Designing a minibinder against a bacterial acetyltransferase

The site on this gammaproteobacterial acetyltransferase mixes hydrophobic side chains with acidic and basic ones across a surface of strands and loops. A binder must cover the greasy patches while leaving nearby charges either solvated or paired. Nothing here was measured: all structures and effects on binding are computed.

Target sequence: MIIDESAGEVVIGANTRICHGAVIQGPVVIGANCLIGNYAFIRPGTIISNGVKIGFATEIKNAVIEAEATIGPQCFIADSVVANQAYLGAQVRTSNHRLDEQPVSVRTPEGIIATGCDKLGCYIGKRSRLGVQVIILPGRIISPNTQLGPRVIVERNLPSGTYSLRQELIRTGD

Starting binder, 74 residues: MIFYRVYGNLSFDERVIVDIVGVIVLKETKGKFDRKLLKEKMEPFKDIYDRFIESIDKDEDAKELVELLGITQN

This is the structural model for those sequences.
Amino acid sequence: MIIDESAGEVVIGANTRICHGAVIQGPVVIGANCLIGNYAFIRPGTIISNGVKIGFATEIKNAVIEAEATIGPQCFIADSVVANQAYLGAQVRTSNHRLDEQPVSVRTPEGIIATGCDKLGCYIGKRSRLGVQVIILPGRIISPNTQLGPRVIVERNLPSGTYSLRQELIRTGD
Amino acid sequence: MIFYRVYGNLSFDERVIVDIVGVIVLKETKGKFDRKLLKEKMEPFKDIYDRFIESIDKDEDAKELVELLGITQN
């Protein structure tokens, strides 16, 4: 593992295991009883609470990962919040930049957060479970207790519920 | 951990606002949480900010955690 504190301190809580090949670039805070998977890349501005599991080769940047969340392998979680006990399947990706180069806005019932940021990810509500290869567009909010099937692209805020894609397989050969 | 105790005065939607603005602050400060900057960015949501800070100031474990993370640097 590599702990790089040249840009800021890395704090790691008790009983946390950092597996071989992981790289952590401070400033980073990691709580107790976490598992940081092989070849995970934890970048500056990241706060990982207690009991979090980070999968193989997952990249996390400027994100808050709350207690007991599980993030699968080969994810990209940037400029985002992953709330308590959320489960993210393999290759879940947050898109943090708009293609039109405009600042990211976050729509909430209490008002619009005009971020002024060219990059901002999403908010994933507590106990939500995201299937493999889910993509979340910049600034979206997924409400708590939400289940997303594989390959769902979150293009709007999602109220609590279960969402999946309909698929039709067409046999065109033997 | 004491995070959900701190947020006890806030609804889910209000917690989202605080957390998102917190991420923005972390981005602008390159990983150093700044309470002064948070207050500034929370101006459109002042009543939410005030209740969040009141919860932190009342909870000694939360207050210590916030100070450890540098959130009280104004």

Each design makes changes to the best binder so far, called the incumbent. Initially, most contacts come from the binder's second helix.

Design 1 combines F3M, K27H and K30T. Binder Lys27, in helix 2, forms a salt bridge with target Asp79, while the other two positions, both in loops, only graze the target. The variant is predicted to engage the target less strongly than the incumbent. The new histidine hydrogen-bonds to Asp79 but loses the salt bridge and the contact with target Cys117, which may account for the decline.

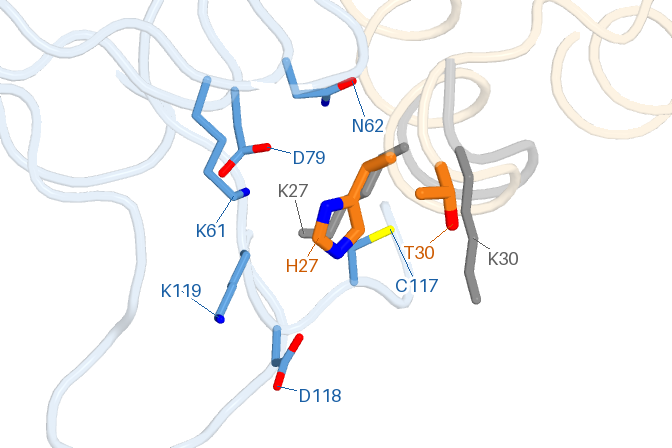
K27H and K30T, with old side chains gray, new ones orange and target residues, including Lys61, Asp79 and Lys119, blue. In every panel, a dashed line is a polar contact in that particular model; the text counts only contacts that most of the models share.

Design 2 pairs M1H with I17K. Binder Met1 has no steady contact, whereas Ile17 of helix 2 rests against target Thr108, Glu110 and Ile113. The pair is computed to reduce affinity. The lysine makes a salt bridge with Glu110 but gives up the packing, suggesting that an ion pair here cannot replace nonpolar contact.

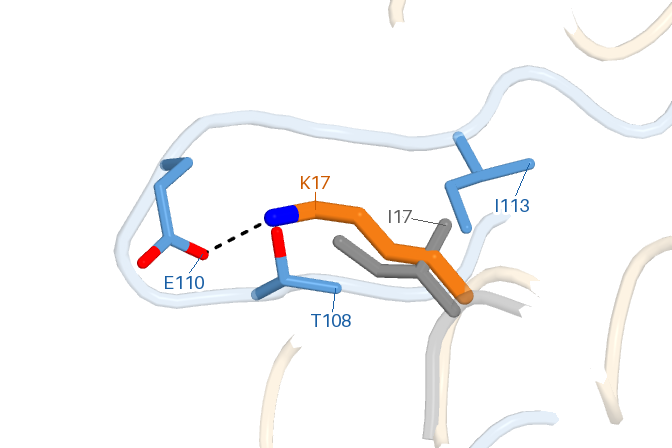
I17K beside target Thr108, Glu110 and Ile113.

Design 3 makes F12E, V16K, D19A and F45Y. Binder Phe12 and Val16 cover target Tyr123 and Ile141, binder Asp19 hydrogen-bonds to that tyrosine, and binder Phe45 reaches target Ile113 from a loop. With these changes, predicted binding gets much worse. No reliable pose emerges, plausibly because two charges now face a hydrophobic patch.

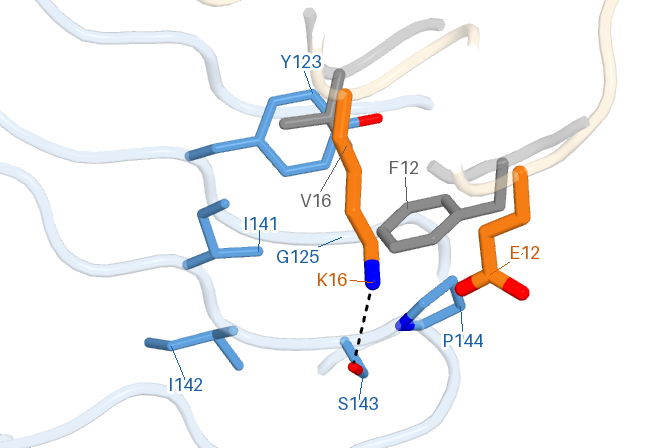
F12E and V16K with target Tyr123, Ile141 and Pro144.

Design 4 tries M1E, L26F and F45L. Binder Met1 lacks a partner, while binder Leu26 and Phe45 touch target Ile47 and Ile113, respectively. The variant is expected to engage the target far less strongly than the incumbent. Its placement is uncertain, so contacts cannot identify the cause.

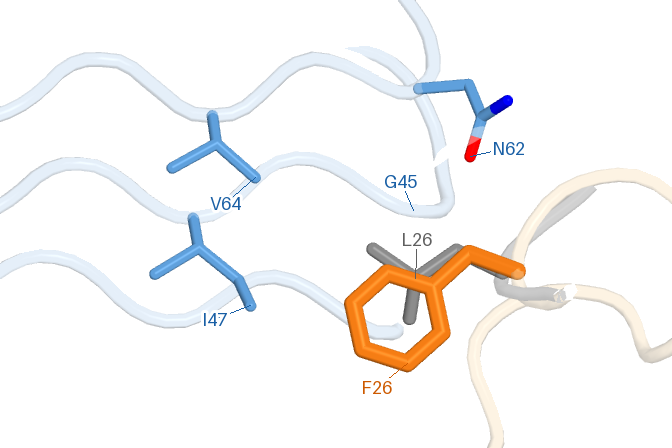
L26F with target Ile47, Asn62 and Val64.

Design 5 places V16K, D19A and V23K along helix 2. The first two positions contact target Tyr123, and the third contacts target Asn62 and Asp79. Together they sharply reduce modelled affinity. There is no dependable structure, but burying two lysines would probably carry a high desolvation cost.

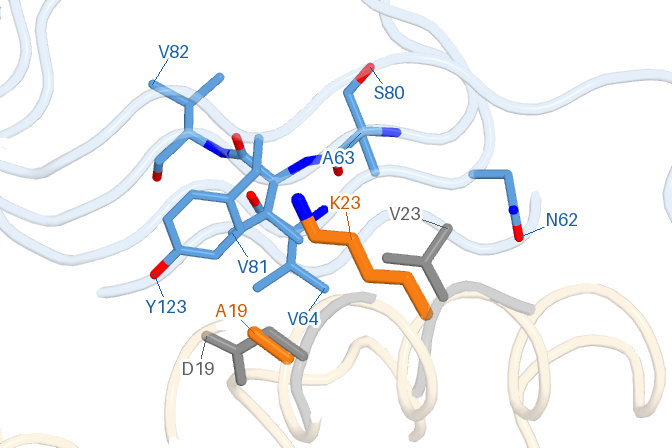
V23K and D19A, laid onto the earlier design's pose, with target Asn62, Val81 and Tyr123.

Design 6 joins K27S and F45V, replacing the binder's partners for target Asp79 and Ile113. Here, predicted binding gets much worse. The pose is unresolved, though both shorter side chains may fall short of those partners.

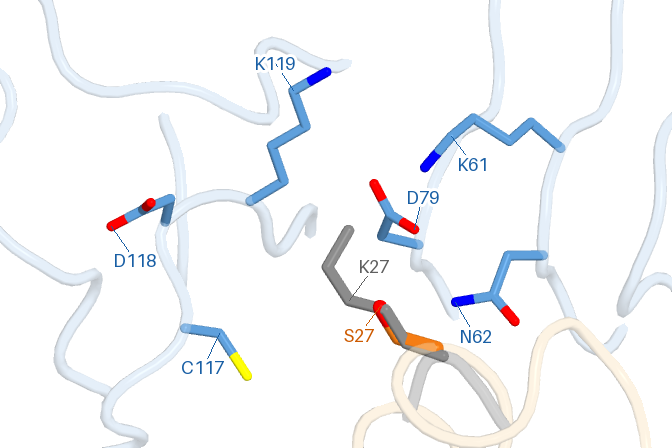
K27S with target Lys61, Asp79 and Lys119.

Design 7 makes two loop changes, M1F and G31L. Binder Met1 is unengaged, and binder Gly31 only brushes target Pro27 and Gly45. The variant is predicted to engage the target more strongly and becomes the incumbent. The leucine fits against target Pro27, Val28, Gly45 and Ile47, and the phenylalanine meets target Val64. Either or both may help by burying nonpolar surface beyond the main helix.

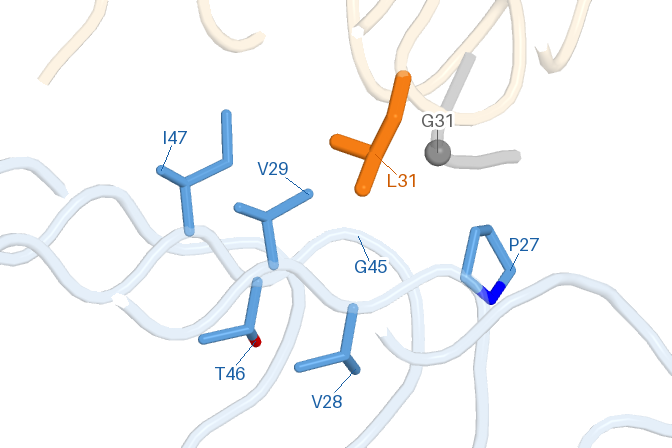
G31L beside target Pro27, Val28, Gly45 and Ile47.

Design 8 carries Y4N and V16F. Binder Tyr4, in helix 1, skims target Glu66 and Asn84, while binder Val16 sits on target Tyr123 and Ile141. The combination greatly reduces computed affinity. No clear pose results; perhaps phenylalanine, although hydrophobic, is too large for the valine's space.

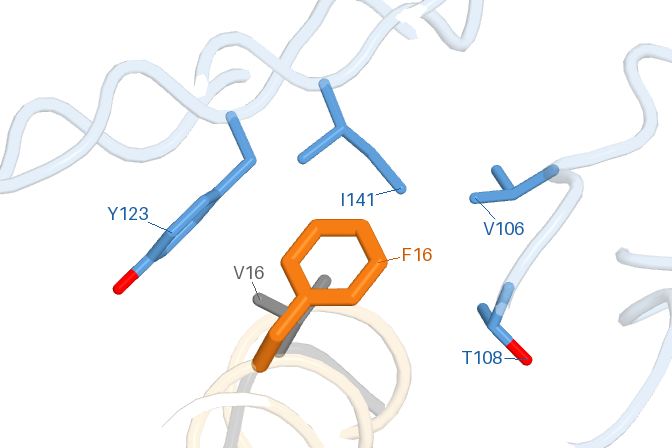
V16F with target Val106, Tyr123 and Ile141.

Design 9 combines E14R, I20V, L26V and K30R. Binder Glu14 lies against target Glu110, binder Ile20 contacts target Ile113 and Tyr123, and the other two make marginal contact. Modelled binding gets much worse. Trimming the isoleucine could leave a cavity, but without a trustworthy pose the cause remains open.

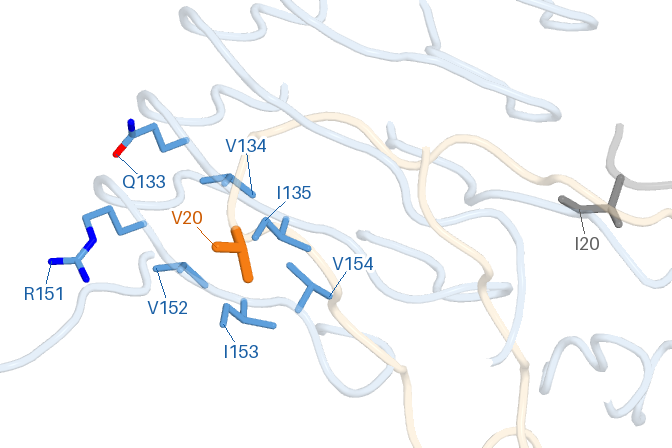
I20V, laid onto the earlier design's pose, with target Gln133, Ile135, Arg151 and Ile153.

Design 10 introduces D13S and V23L in helix 2, where the old residues touch target Pro109 and Asp79, respectively. The variant is expected to engage the target more strongly, and both changes are kept. The serine hydrogen-bonds to target Glu110, and the leucine spans target Ala63, Asp79 and Ser80. Fuller packing and the removal of an acid near Glu110 are both plausible contributors.

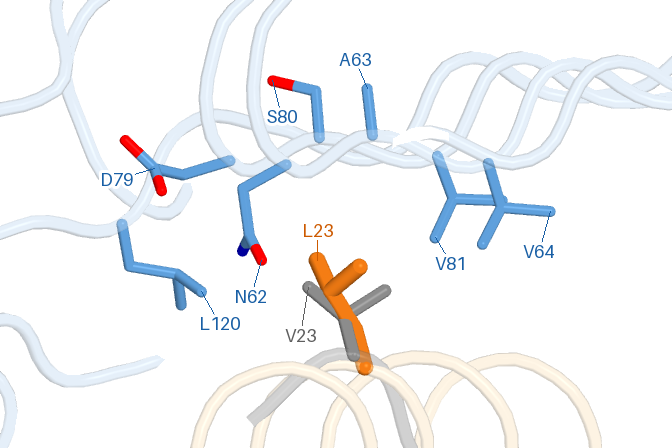
V23L beside target Ala63, Asp79 and Ser80.

Design 11 makes Y4E, G8E and D19E. Binder Tyr4 grazes target Asn84, binder Gly8 has no steady partner, and binder Asp19 hydrogen-bonds to target Tyr123. The set enhances predicted affinity and becomes the incumbent. Binder Glu19 keeps that bond and reaches target Val81, while binder Glu4 pairs with target Lys126; position 8 stays unengaged. The binder's unchanged Arg15 gains a salt bridge to target Glu66 and a hydrogen bond to target Asn84, so the benefit may come from a wider polar network.

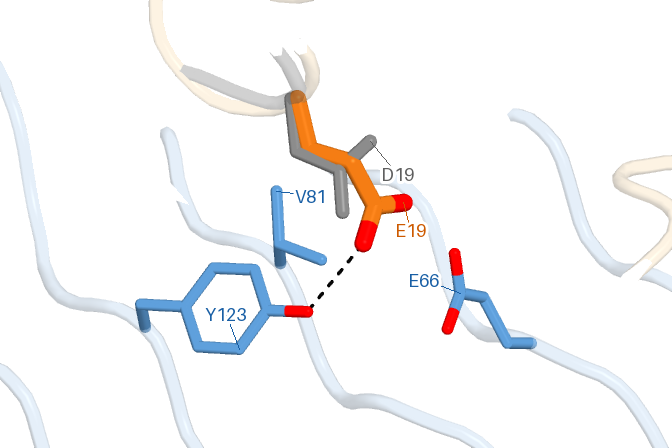
D19E beside target Glu66, Val81 and Tyr123.

Design 12 tries F12P, I20M and K27E. Binder Phe12 and Ile20 both contact target Tyr123, and binder Lys27 pairs with target Asp79. Computed binding gets much worse. The methionine finds contacts including target Val81 and Leu120, but the proline loses the ring's packing and the glutamate faces Asp79 with a like charge. Those costs probably dominate.

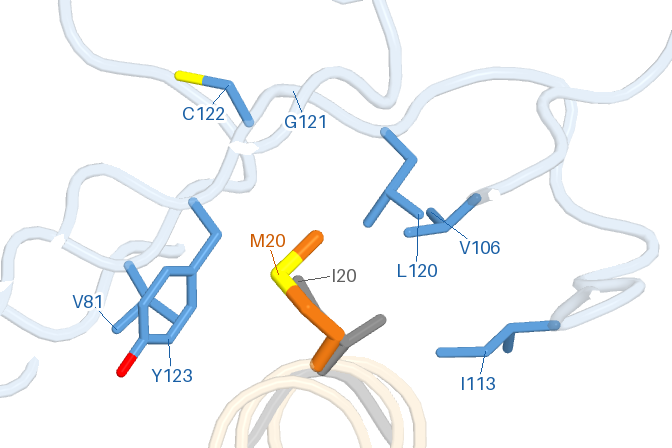
I20M with target Val81, Ile113, Leu120 and Tyr123.

Design 13 pairs E19D with L26F. Binder Glu19 touches target Val81 and Tyr123, while binder Leu26 hardly reaches target Ile47 and Val64. The variant is predicted to engage the target less strongly than the incumbent. The phenylalanine settles on Ile47, but the aspartate loses Val81, and binder Arg15 loses its bond to target Asn84. Alongside design 11, this suggests that glutamate's extra reach matters.

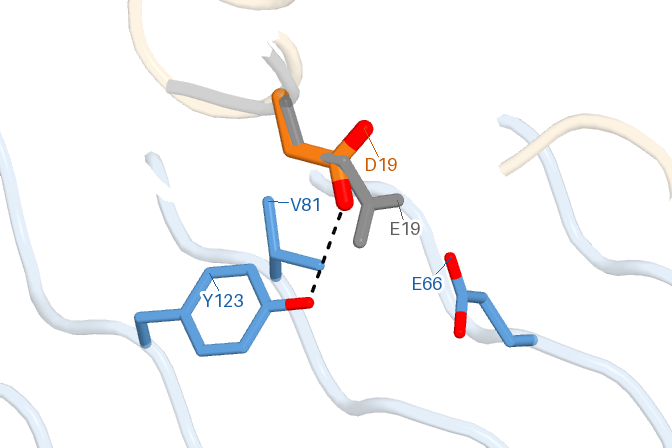
E19D beside target Glu66, Val81 and Tyr123.

Design 14 makes D57E in helix 4 and L65F in helix 5, where neither old residue steadily contacts the target. The pair is modelled as roughly affinity-neutral and is not kept. The glutamate remains unengaged and the phenylalanine merely brushes target Val29 and Ile47, apparently adding little.

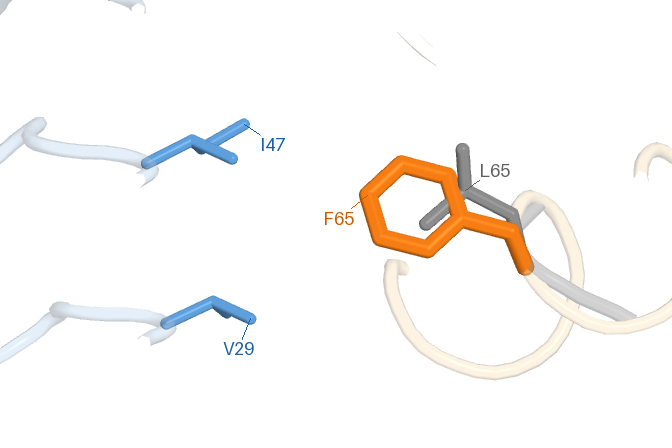
L65F with target Val29 and Ile47.

Design 15 combines E4N, Y7N and L23R. Binder Glu4 pairs with target Lys126, binder Tyr7 has no steady contact, and binder Leu23 covers target Ala63, Asp79 and Ser80. Predicted binding gets much worse. Binder Asn4 hydrogen-bonds to target Glu66 and Asn84, while binder Arg15 loses both partners. The new arginine bonds to the backbone of target Asn62 but forms no salt bridge with Asp79. A disrupted network and an unpaired charge could each contribute.

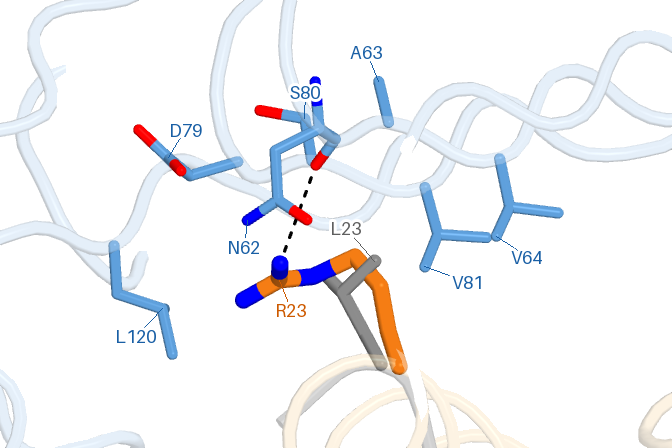
L23R with target Asn62, Val64 and Asp79.

Design 16 makes V21N, G22L, K30G and L65F. Binder Val21 and Lys30 lightly touch target Ile113 and Pro27, respectively, and the other two lack steady contacts. The variant is predicted to engage the target more strongly and becomes the incumbent. Binder Phe65 and Ile2 now rest on target Ile47, and binder Phe1 meets target Ser49 and Asn50, although the salt bridge to target Lys126 is lost. Since L65F brought no gain in design 14, its companions here may help indirectly; their own sparse contacts do not explain the result.

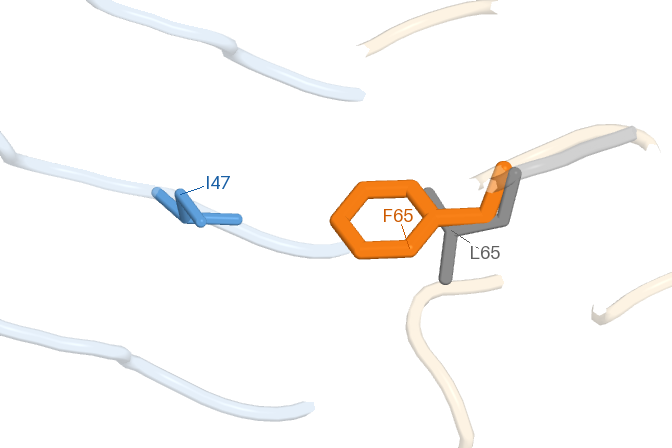
L65F with target Ile47.

Design 16 is the overall best, with a confidently modelled interface and far better predicted binding than the start. It carries M1F, Y4E, G8E, D13S, D19E, V21N, G22L, V23L, K30G, G31L and L65F.

Final sequence: FIFERVYENLSFSERVIVEINLLIVLKETGLKFDRKLLKEKMEPFKDIYDRFIESIDKDEDAKEFVELLGITQN

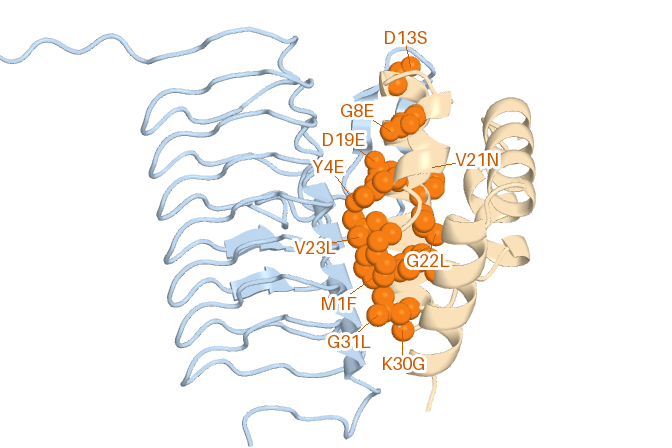
The final complex, with the target pale blue, the binder pale orange and side chains that differ from the start as orange spheres.

The predictions favor a binder whose second helix presents a hydrophobic face: Phe12, Val16, Ile17 and Ile20 over the target patch around Tyr123, Ile141 and Ile113, with binder Leu23 and Ile24 continuing the stripe. They favor matched polar groups alongside it, namely binder Ser13 for target Glu110, binder Arg15 for target Glu66, binder Glu19 for target Tyr123 and binder Lys27 for target Asp79. Large nonpolar side chains at binder positions 1, 31 and 65 extend coverage around target Val29 and Ile47.

Because the changes came in groups, each preference is an inference. With that caution, the predictions argue against charges on the hydrophobic face, an aromatic ring at binder position 16, shortening the acid at 19, and giving up the lysine at 27 or the phenylalanines at 12 and 45.